# Fitting a minibinder to a DUF1284 domain

An isoleucine sits on a loop of our target, with a tyrosine on one side and a glycine and an arginine on the other. The target is a DUF1284 domain-containing protein from Oscillospiraceae, and our starting design, a 77-residue minibinder, laid its third and fourth helices across that loop and the neighbouring helices.

Here is the target: MAARQNEPLPLRPHHGLCLLHYIGRGYSDAFTQNMSKKAVHLREEPDTEIVLCTQTDSLCDSCPNRCGTHCSSEKPKRYDEAVLRLCGLQAAQTLPWRELRRRCRQLAQSGMESVCGDCQWFTLCREVERT

And here is the starting binder: SRMRVEQALRVFDGQPPSEAVSISKQVLRELLDSGLDDADLFLKIFKLLEKRAKENGVSDSAFIRARRIVQRVMFEN

This is the structural model for those sequences.
Amino acid sequence: MAARQNEPLPLRPHHGLCLLHYIGRGYSDAFTQNMSKKAVHLREEPDTEIVLCTQTDSLCDSCPNRCGTHCSSEKPKRYDEAVLRLCGLQAAQTLPWRELRRRCRQLAQSGMESVCGDCQWFTLCREVERT
Amino acid sequence: SRMRVEQALRVFDGQPPSEAVSISKQVLRELLDSGLDDADLFLKIFKLLEKRAKENGVSDSAFIRARRIVQRVMFEN
């Protein structure tokens, strides 16, 4: 099989937090299949270049809320903006996954409620963080 | 892969006994020789944990630590 391309993987900033707390739950079987494959890939290749985007990304490919290049909700944009601000990152910036992971882990330890407290998965993510 | 399942089983061997730990070890043993790639294996483990929790009347919240162990073994180096 062809190796992963050198082109950066598009990822919304708040999906860095979602990946850290993902324990197999999601919107649909197609979503969890895609999420699981991405999580394994990023574990195997922590140097994967990420390009931070504020539109639908590779995790959104199987999301039922996708509307073309945008989500049907405005919540993901607010979450992205909060992650960028609190982690000292910028939209369109590239960085390796291990660095995005590190910053998101630090943010999660300081408190996620200010970022995504109204997310439908927040209670689950909070329980994952506490363990 | 088989190696990741074996690693997870070793971590569960170090956990305090509980119904969730017992069920988790059973699920992992069922999948030891499954031949699934890691992404499919991860998803299958979580689906089976949910099924067995319901079958045994164990709350989903009792499995959060178990799912976290699986996540760490499967997604962290």

Nobody measured binding, and all the structures and outcomes that follow are computed predictions. Each variant was made from, and compared with, the best design so far, which I will call the incumbent.

## The target loop and its flanking helices

A39P seemed, in the prediction, to diminish affinity severely. Binder Ala39, in helix 3, had rested against target Ser36 and Lys37, and with proline there the complex could not be modelled with confidence. Proline lacks a backbone amide hydrogen and restricts the chain, so it may have distorted this contact. The starting design remained the incumbent.

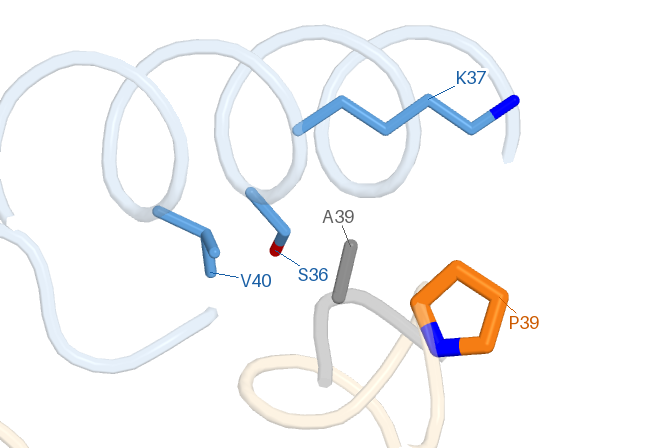
A39P beside target Ser36, Lys37 and Val40, with the old side chain in gray, the new one in orange and target residues in blue. In every panel, a dashed line is a polar contact in that particular model; the discussion ignores those that don't recur across predictions.

D60E in the binder was expected to leave affinity about where it was. Aspartate and glutamate both formed a salt bridge from helix 4 to target Arg25, whose flexible side chain presumably accommodated either length. The replacement was not kept.

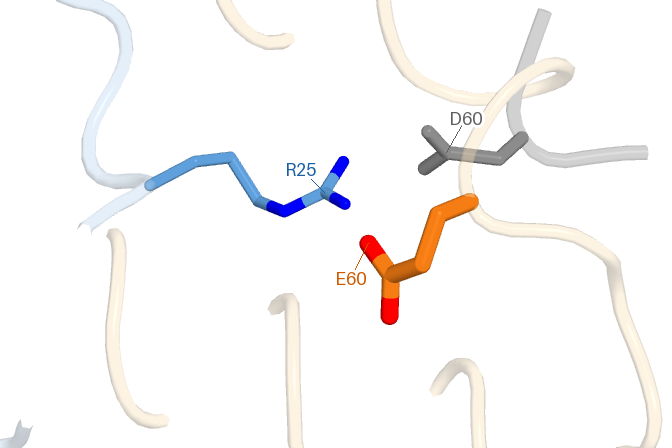
D60E beside target Arg25.

With F46W/R67M, predicted binding improved greatly over the incumbent. Binder Phe46 had lain against target Ile23 and Gly24, and the larger tryptophan reached Arg25 as well. On helix 4, Met67 kept the arginine's packing against target Ile23, gave up a hydrogen bond to that residue's backbone, and removed a positive charge from beside target Arg25. Binder Ile64 also gained contact with Ile23. Broader packing or relief of repulsion could explain the gain, and this variant could not separate them. Both replacements were carried forward.

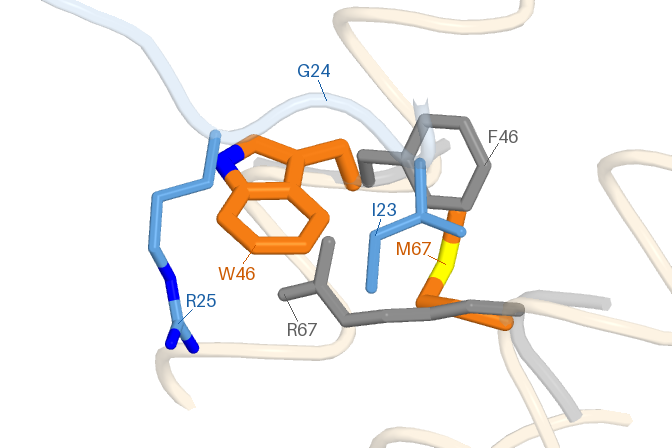
F46W/R67M with target Ile23, Gly24 and Arg25.

The predicted interface for E50R/I64V/R68M was likely far worse than the incumbent's, and no reliable arrangement emerged. Binder Glu50 had only grazed target Arg25, while Ile64 had nestled among target Ile23, Leu124, Glu127 and Val128. Binder Arg68 had hydrogen-bonded to the backbone of target Leu20 and Val128. Added repulsion, reduced packing and lost polar contacts were all possible causes. The set was discarded.

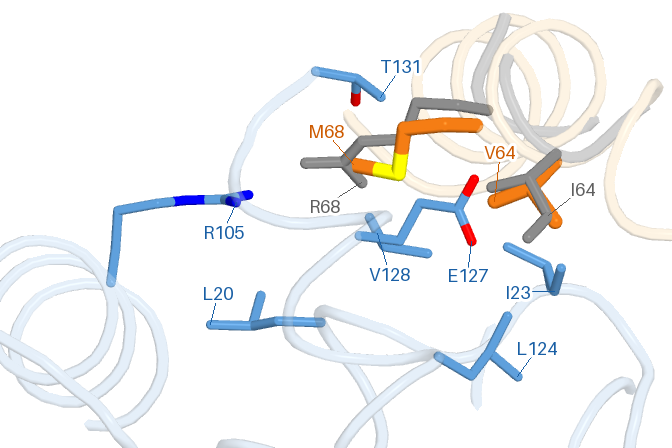
I64V/R68M with target residues including Leu20, Ile23, Leu124, Glu127 and Val128.

The K47M variant engaged the target less strongly in the model than the incumbent did. Binder Lys47, on helix 3, had formed a salt bridge with target Asp29, whereas methionine found no lasting partner. Methionine is also long and flexible, so the missing charge was the probable cause. Lysine stayed.

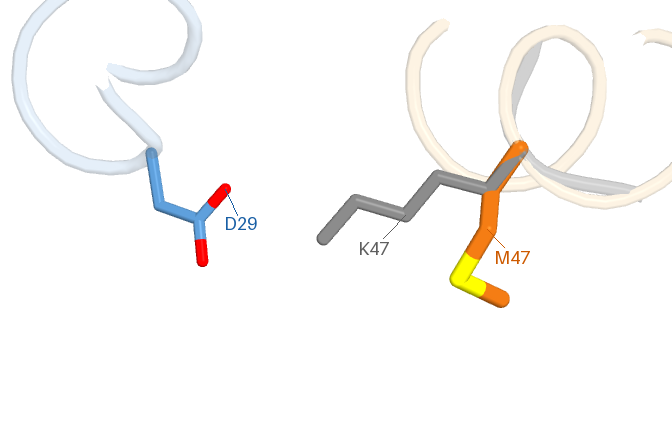
K47M beside target Asp29.

D38L/W46T seemed to diminish predicted affinity sharply. On helix 3, Leu38 still touched target Val40 but could not make the aspartate's salt bridge to target Arg43. Binder Thr46 reached only Gly24 of the three target loop residues that tryptophan had covered. Elsewhere, binder Phe63 met target Arg25, and binder Arg68 lost its bond to target Leu20. Either the lost charge pair or the uncovered loop could have been responsible, and neither replacement was kept.

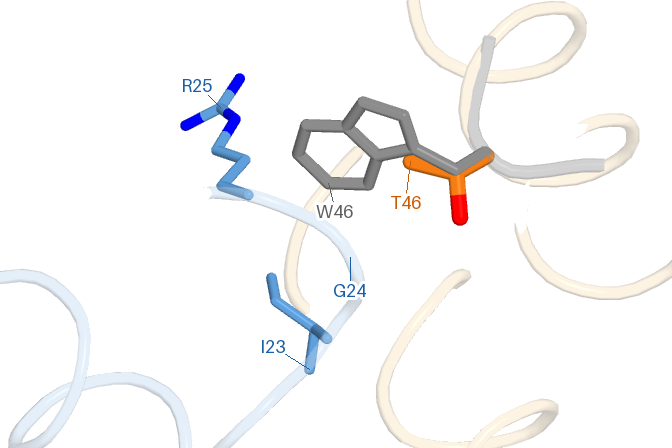
W46T with target Ile23, Gly24 and Arg25.

## Around target Tyr22 and Leu20

F42Y/E50K was expected to lower affinity for the target considerably. Binder Phe42, on helix 3, had sat against target Tyr22, Ile23 and Gly24, while tyrosine merely brushed Tyr22, Gly24 and Ser36. Perhaps its hydroxyl was hard to accommodate there. But binder Lys50 also lost the glutamate's faint contact with target Arg25, and the bridge from binder Lys47 to target Asp29 disappeared, so the blame could not be assigned. The incumbent stood.

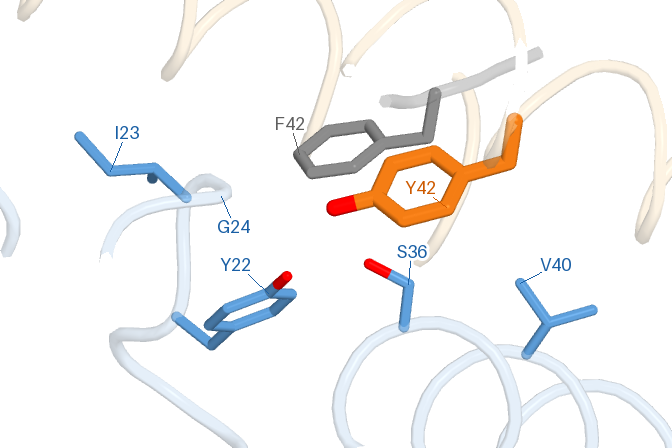
F42Y with target Tyr22, Ile23, Gly24, Ser36 and Val40.

With R4K/F42M, computed binding deteriorated badly. Binder Met42 left the loop for target Ser36, suggesting that a flexible chain was a poor substitute for a flat ring. On helix 1, Lys4 stayed near the positive charge of target Arg43 without packing against it as arginine had. The surroundings shifted too: binder Trp46 traded target Arg25 for Tyr22, and target Arg43 lost its bridge to binder Asp38 while gaining bonds to the binder's backbone at positions 75 and 76. Either replacement could have contributed, and both were dropped.

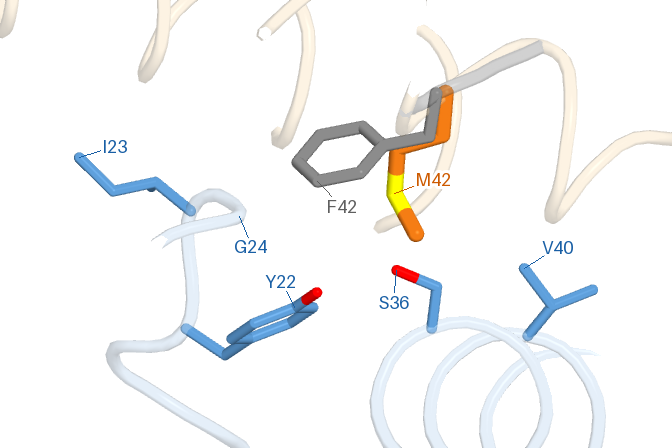
F42M with target Tyr22, Ile23, Gly24, Ser36 and Val40.

For R68Y, the modelled interface was likely much poorer than the incumbent's. Tyrosine on helix 4 preserved the packing against target Val128 and Thr131, but not the hydrogen bonds to the backbone of Leu20 and Val128. Binder Gln71 also slipped off target Ile23, and binder Arg72 lost its bond to target Thr131, although binder Ser61 gained one to target Glu127. A long, flexible, charged side chain apparently suited this spot, even with target Arg105 nearby. Arginine was retained.

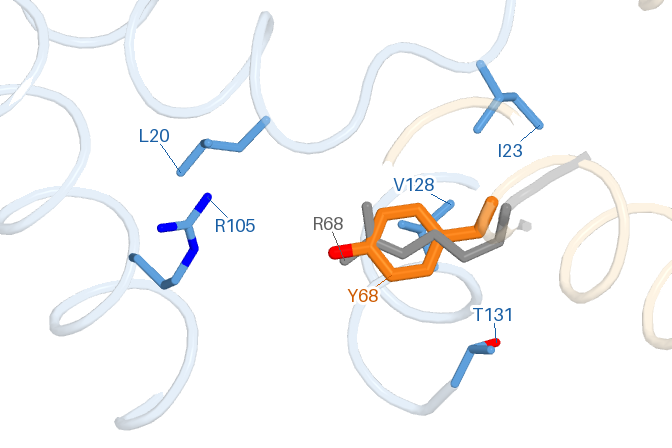
R68Y with target Leu20, Ile23, Arg105, Val128 and Thr131.

## The target helix from Thr32 to Arg43, and the loop beside it

The M74F/F75L/N77Q variant was predicted to engage the target more strongly than the incumbent did. At the end of helix 4, Phe74 kept a hydrogen bond from its backbone to target Arg43, and Leu75 covered target Tyr22, Ala39 and Val40 as phenylalanine had. In the binder's tail, Asn77 had scarcely reached Arg43, whereas the longer glutamine lay against it and bonded to its backbone.

That reach may have helped, though no replacement was tested alone. The gain came despite lost contacts between binder Phe42 and target Gly24, binder Asp60 and target Arg25, and binder Arg68 and target Leu20. All three replacements entered the incumbent.

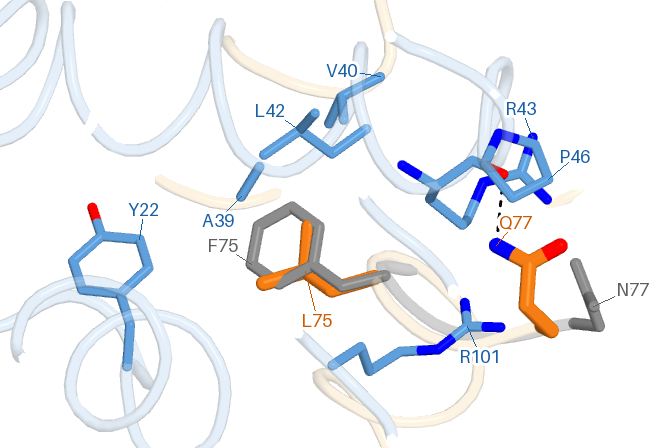
F75L/N77Q with target residues including Tyr22, Ala39, Val40 and Arg43.

L43N seemed to enhance predicted affinity. Binder Leu43, on helix 3, had leaned on target Thr32, Gln33 and Ser36, all of them polar. Asparagine, similar in size, instead hydrogen-bonded to the backbone of Thr32 and to Ser36. The likely lesson is that this patch preferred a polar partner to a greasy one. Binder Leu75 lost touch with target Val40, but the variant became the incumbent.

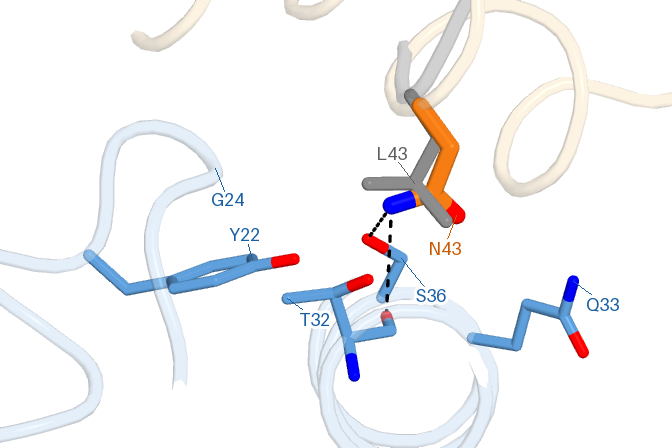
L43N with target Tyr22, Gly24, Thr32, Gln33 and Ser36.

W46Y was expected to leave affinity for the target essentially intact. Tyrosine covered target Ile23, Gly24 and Arg25 as tryptophan had, and added a hydrogen bond to Arg25. Further polar contacts appeared along helix 4, including the bridge from binder Asp60 to target Arg25, yet they brought no clear benefit. An aromatic face over the loop was apparently sufficient. Tryptophan stayed.

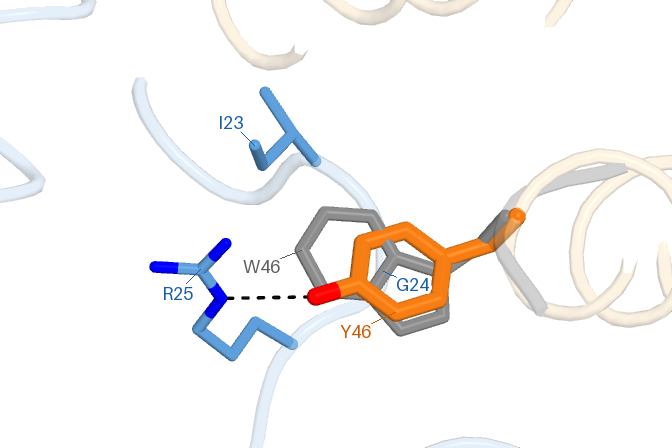
W46Y with target Ile23, Gly24 and Arg25.

With D37E/F42H/L75F, predicted binding deteriorated steeply, and the binder could not be placed reliably. Its loop residue Asp37 had made no lasting target contact, Phe42 had lain against target Tyr22 and Ile23, and Leu75 against target Tyr22 and Ala39. Earlier incumbents had accommodated phenylalanine at 75, which made the more polar histidine at 42 the natural suspect, though an unproven one. None of these was kept.

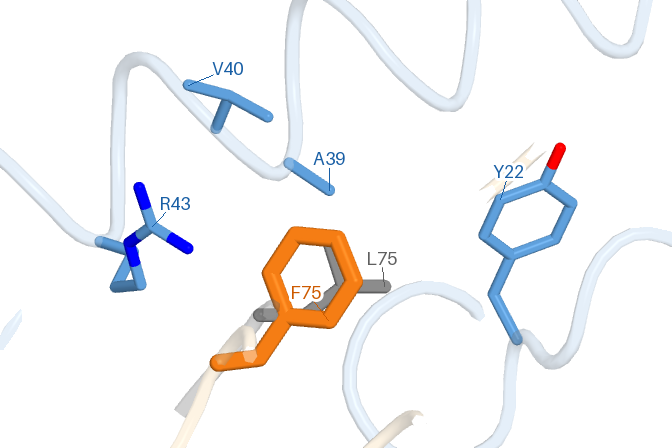
L75F with target Tyr22, Ala39, Val40 and Arg43.

The computed interface for W46F was likely on a par with the incumbent's. The original phenylalanine now spanned target Ile23, Gly24 and Arg25, and binder Asp60 regained its bridge to Arg25. Three aromatic residues had thus served about equally. That pointed to R67M as the main source of the earlier paired gain, although the binder had since changed elsewhere. The incumbent kept Trp46.

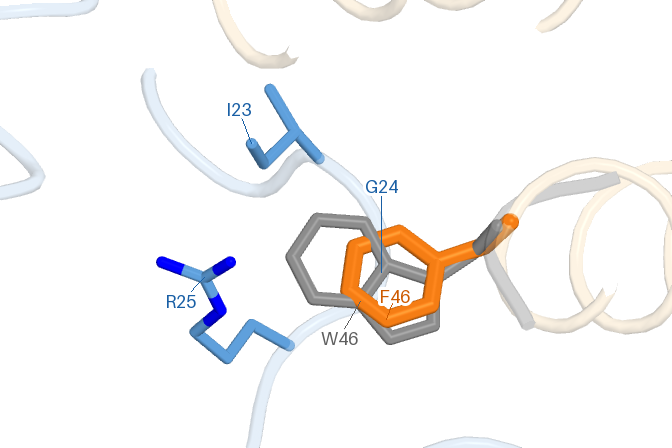
W46F with target Ile23, Gly24 and Arg25.

The F74D variant engaged the target far less strongly in the prediction, with no dependable bound arrangement. Binder Phe74 had bonded to target Arg43 through its backbone, which aspartate also offers, so the contacts did not explain the loss. Both methionine and phenylalanine had been tolerated, and a short, negative side chain may have destabilized the C-terminal end of helix 4. Phenylalanine remained.

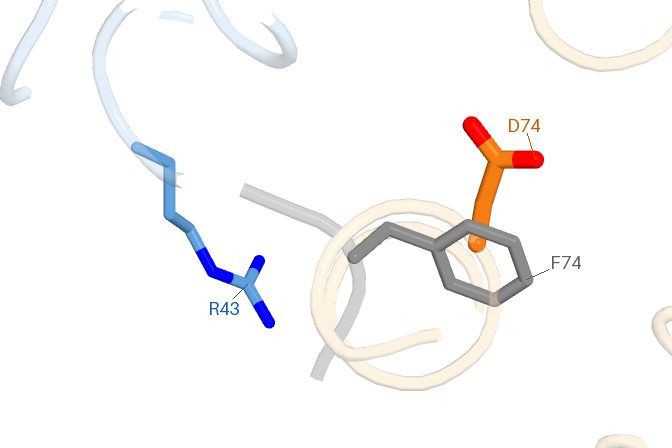
F74D beside target Arg43.

R4Q seemed to diminish modelled affinity greatly. Binder Arg4 had lain against target Arg43 despite their like charges, and glutamine made no stable contact. Binder Asp38 also lost both its bridge to Arg43 and its packing against target Val40, and new polar contacts from binder Trp46, Asp60 and Arg68 did not compensate. Arginines can stack their flat charged groups, so Arg4 may have helped organize this corner. That would also fit lysine's failure to preserve the packing earlier. The replacement was dropped.

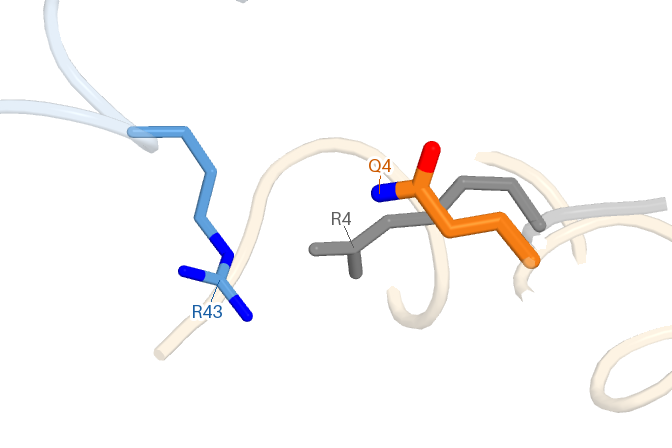
R4Q beside target Arg43.

## The middle of binder helix 4

R68L was expected to lower affinity drastically, and it gave no trustworthy model of the complex. In this incumbent, binder Arg68 simply rested on target Val128 and Thr131, without its earlier hydrogen bonds, so losing those bonds could not be the explanation. Together with the tyrosine variant and the methionine-containing set, this suggested a need for arginine's combination of reach and charge. Arginine stayed.

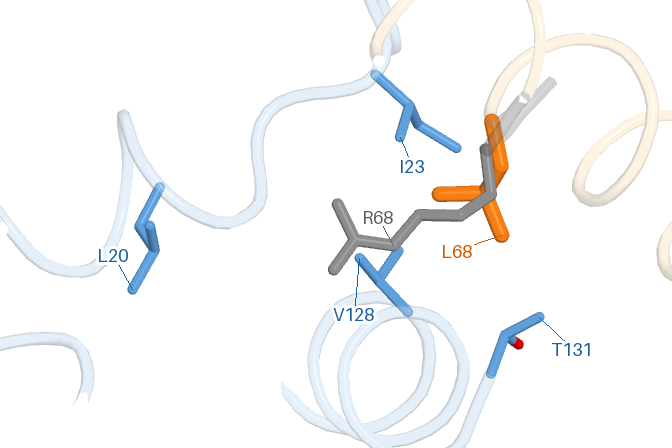
R68L with target Leu20, Ile23, Val128 and Thr131.

With Q71Y, predicted binding fell far below the incumbent's. Binder Gln71 had hydrogen-bonded to the backbone of both target Leu20 and Tyr22. Tyrosine kept the Leu20 bond and pressed against Tyr22 and Ile23, but lost the Tyr22 bond. Binder Met67 also came away from target Ile23, and binder Arg4 stopped packing against target Arg43, while binder Phe42 regained target Gly24. Glutamine's compact amide, with separate donor and acceptor atoms, probably matched this backbone better than a bulky ring could. The replacement was not adopted.

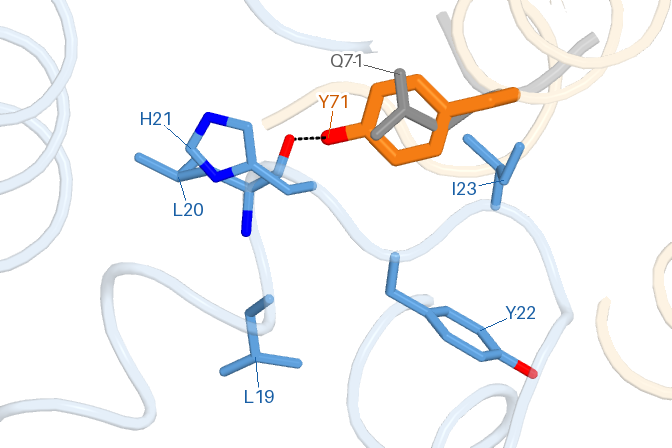
Q71Y with target Leu19, Leu20, His21, Tyr22 and Ile23.

## The interface as a whole

The best design overall carried L43N/F46W/R67M/M74F/F75L/N77Q. It was predicted to bind far better than the starting design, and its interface was modelled with confidence.

Here is its sequence: SRMRVEQALRVFDGQPPSEAVSISKQVLRELLDSGLDDADLFNKIWKLLEKRAKENGVSDSAFIRAMRIVQRVFLEQ

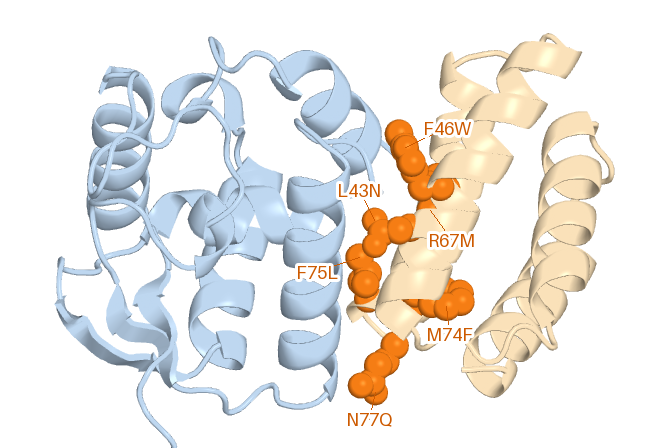
The whole final complex, with the target in pale blue, the binder in pale orange and side chains that differ from the start as orange spheres.

So what did this target want from a binder? Over its loop from Tyr22 to Arg25, the predictions favored a largely nonpolar cover: phenylalanine at binder position 42, phenylalanine, tyrosine or tryptophan at 46, and methionine at 67, flanked by Ile64 and Leu75. Apart from position 46, the evidence for these came from combined replacements.

Around that cover, they favored specific polar partners. Binder Gln71 met the target backbone at Leu20 and Tyr22, binder Asn43 met target Thr32 and Ser36, and binder Lys47 paired with target Asp29. Around target Arg43 they favored binder Arg4 and probably Asp38, with a nonpolar residue at 74, and beside target Val128 they favored binder Arg68. The salt bridge from binder Asp60 appeared dispensable.

The predictions argued against proline at binder position 39, aspartate at 74, tyrosine at 71, and giving up the arginines at 4 and 68 or the lysine at 47. Less directly, they argued against a small residue at 46 and a polar or flexible substitute at 42. Nor did they favor removing a like charge on sight, since that side chain could also be supplying packing the interface depended on.